# Editing an antibody against Ribonuclease P protein component 1

The target is Ribonuclease P protein component 1 from an unclassified Candidatus Bathyarchaeota: MTPVTAENINRHELIGLNARVSGGNNKSQKKIKGSIVAETRNTLTLSNGKKEKTVSKGEASFIFNLGGTLVEVKGKTLIGRPEDRVKKKSKRDW

The starting design is an antibody Fv, with each chain numbered sequentially: VH: QVQLQQPGAEVVKPGASVRLSCKASGYTFIMFGINWVKQRPGQGLEWIGNITPLFDKVNHNEKFKSKATLTADTSSSTAYMQLSSLTSDDSAVYYCARPAKYERAFAYWGQGTTLTVSS VL: DVQMTQSPASLSVSVGETVTITCRASENIGKFLAWYQQKQGKSPQLLVYAASNLAAGVPSRFSGSGSGTQYSLKINSLQSEDFGSYYCQHTYNSPTTFGSGTKLEIK

Backbone model:
Amino acid sequence: MTPVTAENINRHELIGLNARVSGGNNKSQKKIKGSIVAETRNTLTLSNGKKEKTVSKGEASFIFNLGGTLVEVKGKTLIGRPEDRVKKKSKRDW
Amino acid sequence: QVQLQQPGAEVVKPGASVRLSCKASGYTFIMFGINWVKQRPGQGLEWIGNITPLFDKVNHNEKFKSKATLTADTSSSTAYMQLSSLTSDDSAVYYCARPAKYERAFAYWGQGTTLTVSS
Amino acid sequence: DVQMTQSPASLSVSVGETVTITCRASENIGKFLAWYQQKQGKSPQLLVYAASNLAAGVPSRFSGSGSGTQYSLKINSLQSEDFGSYYCQHTYNSPTTFGSGTKLEIK
């Protein structure tokens, strides 16, 4: 499995990654953190081991912990179904 | 300027514990992991583990899981590594290191602490 | 764990020569490889990350290359300040591991 990086995270599996909400309009949710346990086209669900919280991709930014390297990503760049986002076959569209 | 400051030397007796420090400056401490690396005299480098303060997350090399305890104090921007049940095999230089932004390679290194375990 | 096999263990060369240091990974590491220089008594310093990118301030006589399991660090026109030890490191997965090192001695 290719390791996740700042450059491939938009096209990488997100399930299992540590993440936290870092920005957006959501003042009280900006400290939501945990492992990603579910993804839909428009949402990420984070679990801290006790509670799960679902956050809209389009309204937030996320910091991902990539094994001690932190990458901040605008959630709108992560919009898309997981299978479409990860198996992007269209680099020849350029 | 990013700096990681470590004490130069520690001398301890076998069986004891020691806590090594790595004081960070010149950047936002919680936004980067701190890695610990061991180098025995005349030998190569071994990764011990890291701590990511923003997430309160520690990752260990399995080899060092029972030997090393990694912590961080965000109020003083200091990472710590406690080494327990010291033996002569623990005599080494211990470095702390931080990755470059968005990279996994270690761009910044402390000067290293030379630990001597001597009876 | 990914194991890094580095060669040669030591090398004695003259200023102005070109040297190549190699690392072999026990599995495909996808260019997640860094190179470090360590002068005697000093901390390691990053030379190359992601197999081929020079770190800030590193002279252009250094270059990294490779893919899959085979990687090289090349030093063109060796300078006297280049002596020391060199280490590769994979950053592919946990645990990250280092090569055994290459001691470069200048004659």

The structures and binding outcomes described here were all computed from predicted interfaces; none has been measured.

1. The first edit was heavy-chain T52G, in CDR-H2. Thr52 rested against the target's Asn65 and Leu70. Predicted affinity for T52G: a decline from the running best, which here was the starting design. The model could not place Gly52 with confidence. Glycine has no side chain to fill the space threonine occupied, which may be why the design lost ground.

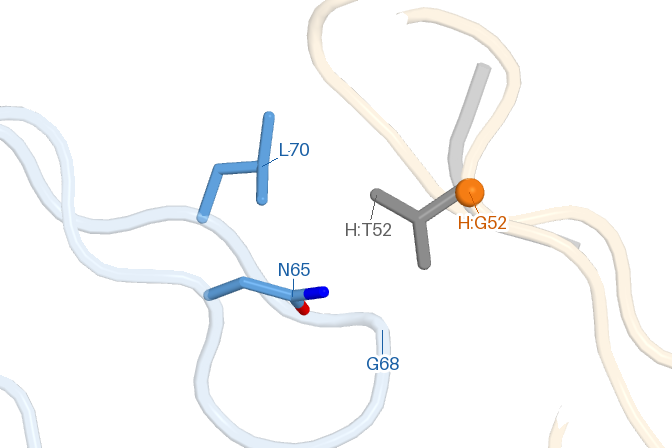
Heavy-chain T52G laid onto the earlier design's pose, with the old side chain in gray, the new residue in orange and target residues Asn65, Gly68 and Leu70 in blue. Throughout, dashed lines are the polar contacts of just the one model drawn; the text goes by what most predictions agree on, which may be fewer bonds.

2. Next came heavy-chain Y102I, in CDR-H3. Tyr102 lay against the target's Ala6, Leu70 and Val71, a largely nonpolar patch. As a result of Y102I, predicted affinity decreased, and the edit was dropped. Ile102 had no reliable modelled position. Isoleucine is nonpolar too, but it lacks the broad aromatic ring, a plausible reason for the loss.

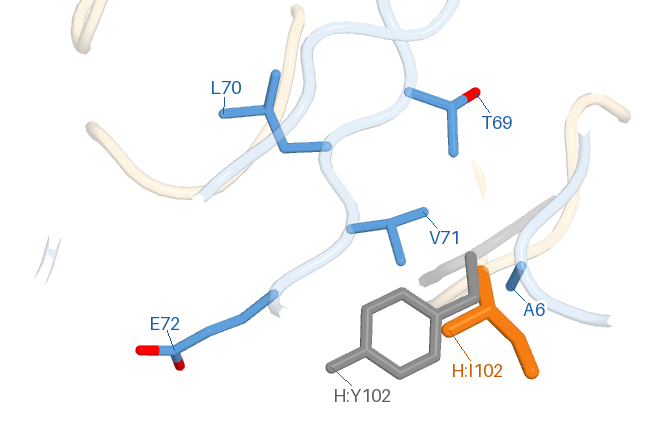
Heavy-chain Y102I near target residues Ala6, Thr69, Leu70, Val71 and Glu72.

3. Heavy-chain Y102F was tried at the same position, again replacing the tyrosine that covered Ala6, Leu70 and Val71. This edit keeps the ring and removes only the hydroxyl. Following Y102F, the binder–target complex was predicted to show impaired binding, so Tyr102 stayed. The pose of Phe102 was uncertain. The ring alone was apparently not enough, which hints that the polar hydroxyl matters, although no contact in the model shows how.

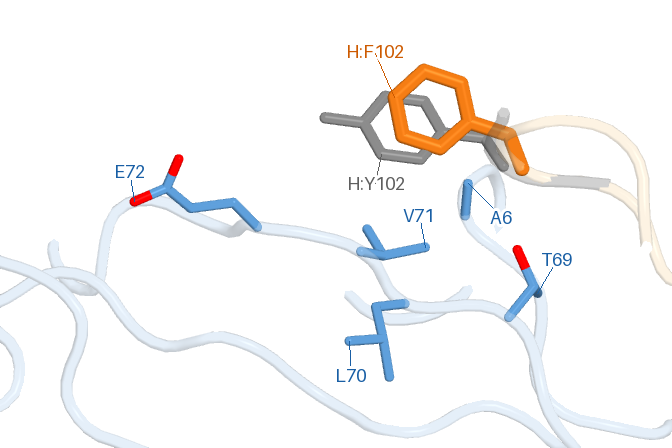
Heavy-chain Y102F near target residues Ala6, Thr69, Leu70, Val71 and Glu72.

4. This design combined two heavy-chain edits, T52N in CDR-H2 and E103L in CDR-H3. Thr52 touched the target's Asn65 and Leu70, while Glu103 made a hydrogen bond to Thr69 through its own backbone. With T52N and E103L together, binding was predicted to deteriorate versus the running best, and neither was kept. Neither new residue was placed confidently. Asparagine is more polar than threonine and may suit Leu70 less well, but the pair cannot be separated.

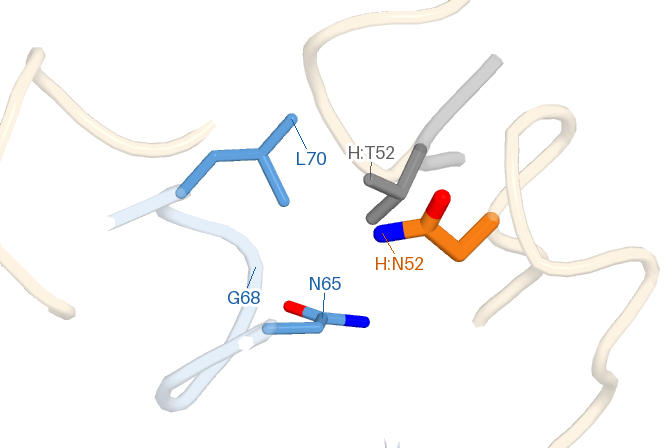
Heavy-chain T52N near target residues Asn65, Gly68 and Leu70.

5. Heavy-chain Y102G returned to CDR-H3 and the tyrosine against Ala6, Leu70 and Val71, this time removing the whole side chain. Predicted affinity for Y102G: a decline from the running best, which remained the starting design. Gly102 could not be positioned with any certainty. The likely cause is simple: glycine offers nothing to cover the nonpolar patch.

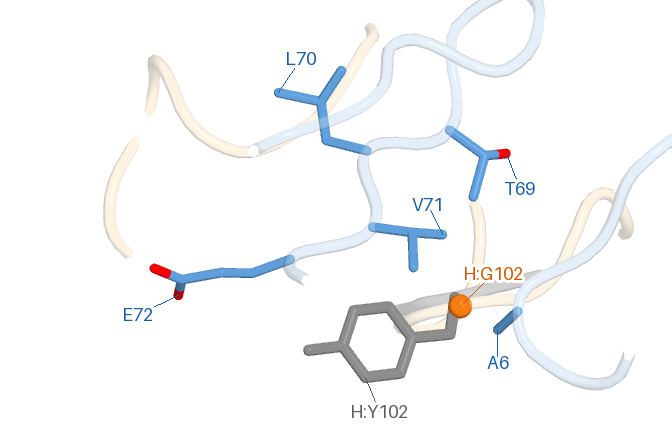
Heavy-chain Y102G near target residues Ala6, Thr69, Leu70, Val71 and Glu72.

6. Two heavy-chain edits came together here, G33E in CDR-H1 and F55Y in CDR-H2. Gly33 shared a backbone-to-backbone hydrogen bond with the target's Gly68. Phe55 reached across Asn18, Ala19, Arg20, Ile63, Asn65 and Leu70. As a result of G33E and F55Y, predicted affinity decreased, and both were set aside. The model was unsure of both new residues. A bulky, charged glutamate in place of glycine could disturb the close approach to Gly68, but the share owed to each edit is unknown.

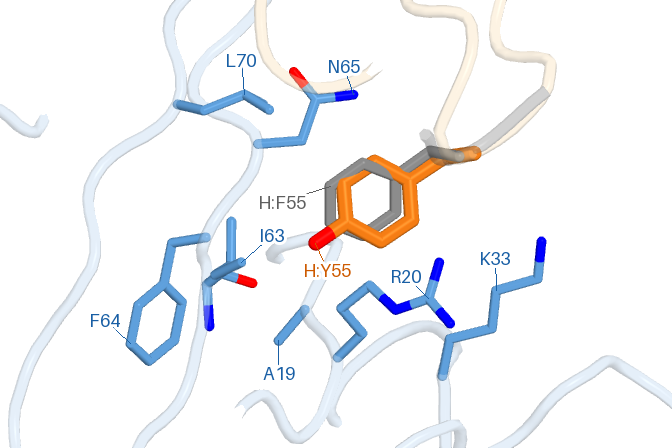
Heavy-chain F55Y laid onto the earlier design's pose, near target residues Ala19, Arg20, Lys33, Ile63, Phe64, Asn65 and Leu70.

7. Heavy-chain F32A shortened a CDR-H1 side chain that made only slight contact with the target's Gly68 and Leu70. Following F32A, the binder–target complex was predicted to show improved binding, and Ala32 was carried forward. Ala32 itself only grazed Gly68. Nearby, heavy-chain Met31 now met Leu70 and Pro99 met Thr69, while Asn50 lost its hydrogen bond to the backbone of Gly67. The smaller side chain may have let its neighbors settle closer.

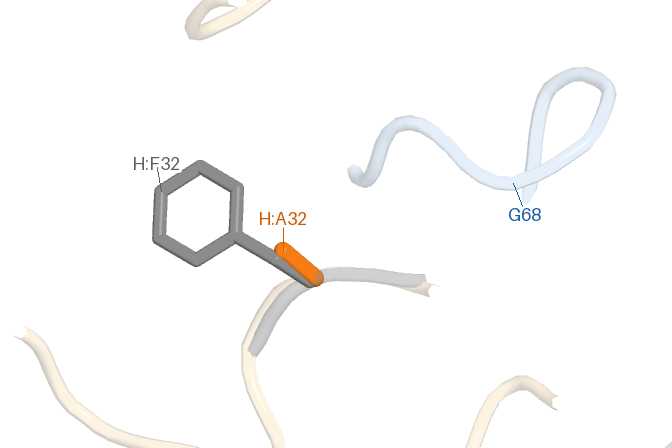
Heavy-chain F32A near target residue Gly68.

8. Heavy-chain T52V revisited CDR-H2 on top of F32A. In this running best, Thr52 touched only the target's Asn65. With T52V, binding was predicted to improve over the running best, so Val52 joined Ala32. Val52 kept the contact with Asn65, while Phe55 lost its contact with Ile63. Valine is close to threonine in size but less polar, which may suit this partly nonpolar surface, though the contacts themselves do not explain the gain.

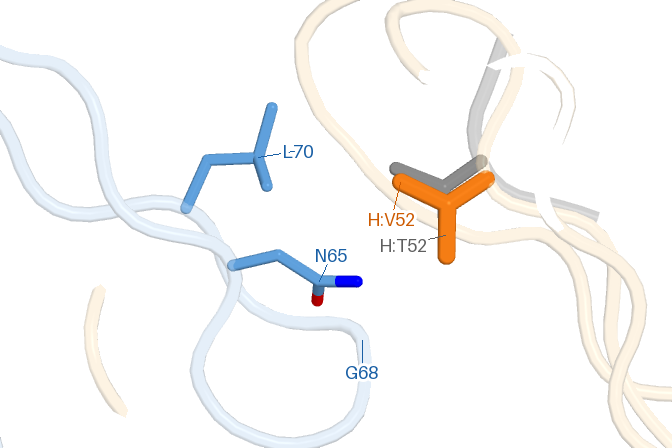
Heavy-chain T52V near target residues Asn65, Gly68 and Leu70.

9. Heavy-chain Y102W put the largest aromatic side chain at position 102. Tyr102 still covered Ala6, Leu70 and Val71, and its backbone now also hydrogen-bonded to the target's Thr69. Predicted affinity for Y102W: a large decline from the running best, so Tyr102 was retained. Trp102 had no dependable pose. Tryptophan is bulkier than tyrosine and may simply not fit the space.

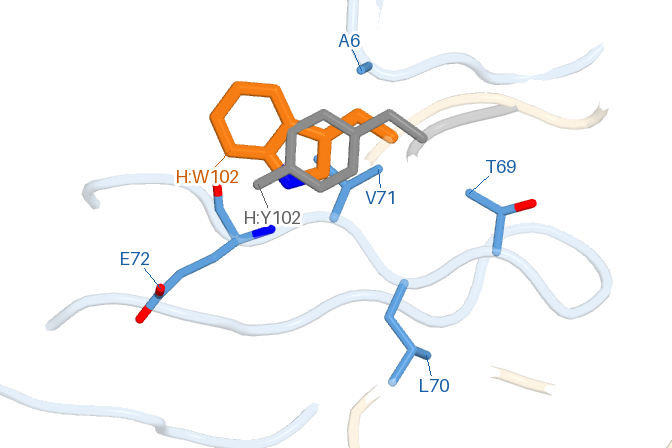
Heavy-chain Y102W near target residues Ala6, Thr69, Leu70, Val71 and Glu72.

10. Heavy-chain L54F changed a CDR-H2 residue that touched the target's Arg20, Ile63 and Leu70 and hydrogen-bonded to Lys33 through its backbone. As a result of L54F, predicted affinity decreased, and Leu54 stayed. Phe54 kept all three side-chain contacts but lost the backbone hydrogen bond. Phe55 gained Phe64, and Val52 lost Asn65. The larger ring may have shifted the loop.

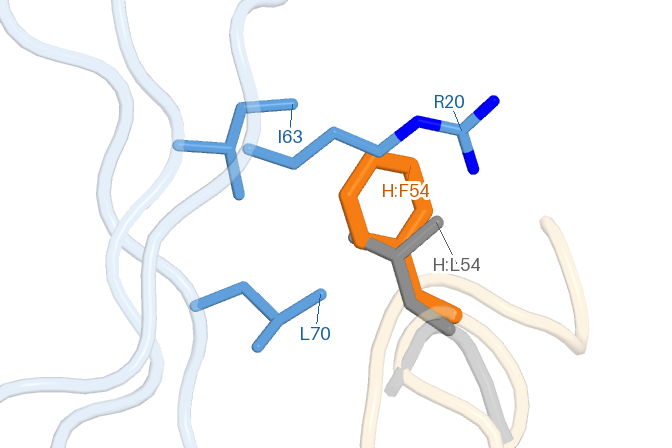
Heavy-chain L54F near target residues Arg20, Ile63 and Leu70.

11. Heavy-chain K57L, also in CDR-H2, replaced a lysine that made only marginal contact with the target's Asn18 and Asn65. Following K57L, the binder–target complex was predicted to show improved binding, and Leu57 was added to Ala32 and Val52. Leu57 settled against Asn18. Losing a charge that had no partner in the model may have helped.

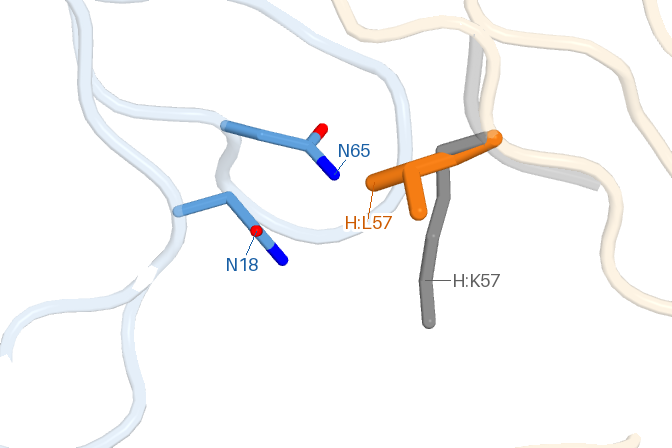
Heavy-chain K57L near target residues Asn18 and Asn65.

12. Light-chain F32V turned to CDR-L1, where Phe32 lay against the target's Thr2, Pro3 and Thr5. With F32V, binding was predicted to deteriorate sharply versus the running best, and Phe32 was kept. Val32 touched only Pro3, and the backbone hydrogen bonds from heavy-chain Ala100 and Tyr102 to Thr69 disappeared. Valine is smaller and lacks the ring, so it probably covers too little of this segment.

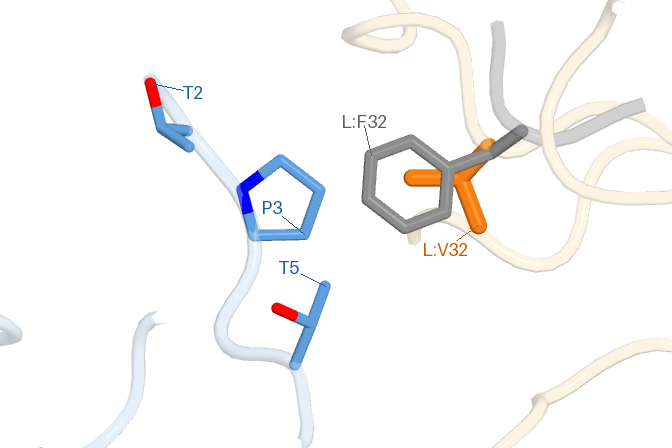
Light-chain F32V near target residues Thr2, Pro3 and Thr5.

13. Light-chain Y92S altered CDR-L3. Tyr92 rested on the target's Pro3, and its side chain hydrogen-bonded to the backbone of Met1. Predicted affinity for Y92S: a decline from the running best, which was left unchanged. Ser92 held no lasting contact with the target. Heavy-chain Leu57 also lost Asn18, and light-chain Phe32 lost Thr2. Serine has a hydroxyl but is probably too short to replace tyrosine here.

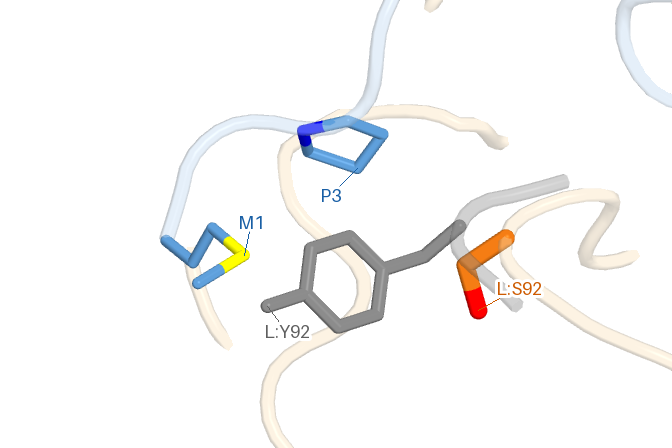
Light-chain Y92S near target residues Met1 and Pro3.

14. This design paired two heavy-chain edits, L57F in CDR-H2 and Y102A in CDR-H3. Leu57 touched the target's Asn18; Tyr102 covered Ala6, Leu70 and Val71 and made its backbone hydrogen bond to Thr69. As a result of L57F and Y102A, predicted affinity decreased greatly, and both were dropped. Neither replacement had a trustworthy pose. Alanine's small side chain would leave much of the nonpolar patch uncovered, but the separate effects are unresolved.

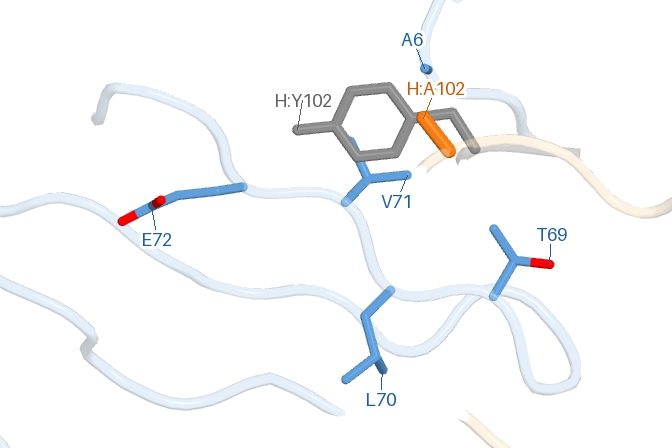
Heavy-chain Y102A near target residues Ala6, Thr69, Leu70, Val71 and Glu72.

15. Two more heavy-chain edits came together, L54D in CDR-H2 and A105Y in CDR-H3. Leu54 touched Arg20, Ile63 and Leu70 and hydrogen-bonded to Lys33 through its backbone; Ala105 had no steady contact with the target. Following L54D and A105Y, the binder–target complex was predicted to show improved binding, and both edits were carried forward. Asp54 formed salt bridges with Arg20 and Lys33, keeping its contact with Leu70 and its backbone hydrogen bond but losing Ile63. Phe55 gained Lys33, while Ala100 lost its backbone hydrogen bond to Thr69. Tyr105 still had no steady contact. Opposite charges offer a natural reason for the gain, though a contribution from A105Y cannot be excluded.

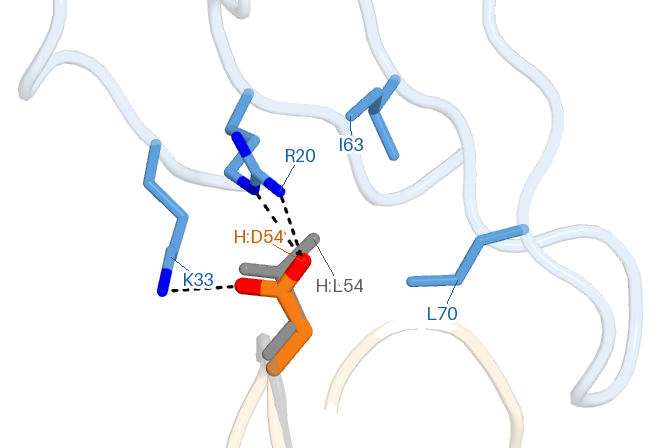
Heavy-chain L54D near target residues Arg20, Lys33, Ile63 and Leu70.

The overall best was this last design, carrying heavy-chain F32A, T52V, K57L, L54D and A105Y, and it was predicted to bind far better than the start: VH: QVQLQQPGAEVVKPGASVRLSCKASGYTFIMAGINWVKQRPGQGLEWIGNIVPDFDLVNHNEKFKSKATLTADTSSSTAYMQLSSLTSDDSAVYYCARPAKYERYFAYWGQGTTLTVSS VL: DVQMTQSPASLSVSVGETVTITCRASENIGKFLAWYQQKQGKSPQLLVYAASNLAAGVPSRFSGSGSGTQYSLKINSLQSEDFGSYYCQHTYNSPTTFGSGTKLEIK

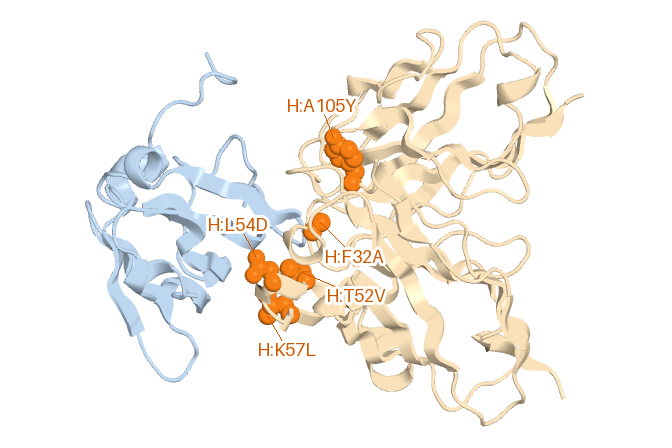
The whole final complex, with the target in pale blue, the binder in pale orange and the side chains that differ from the start as orange spheres.

## What this target wants from a binder

The predictions favor a binder that covers the target's nonpolar patches and answers its positive charges. At heavy-chain 102, keep tyrosine: isoleucine, phenylalanine, glycine and tryptophan all lost ground there, as did alanine when paired with L57F. Heavy-chain 52 favors a compact, nonpolar valine over threonine; glycine did worse, and asparagine was tested only alongside E103L. At heavy-chain 54, an acidic side chain can meet Arg20 and Lys33, a promising lesson still tied to A105Y, while phenylalanine did worse than leucine.

Heavy-chain 57 favors leucine over lysine, and heavy-chain 32 favors a small alanine over phenylalanine. On the light chain, keep the aromatic residues Phe32 and Tyr92 over the target's first few residues; smaller replacements lost contacts there. Heavy-chain Gly33 and Phe55 are best left alone for now, since they were changed only together. Above all, avoid stripping away aromatic side chains that already cover the target, and avoid assuming that a larger one will fit.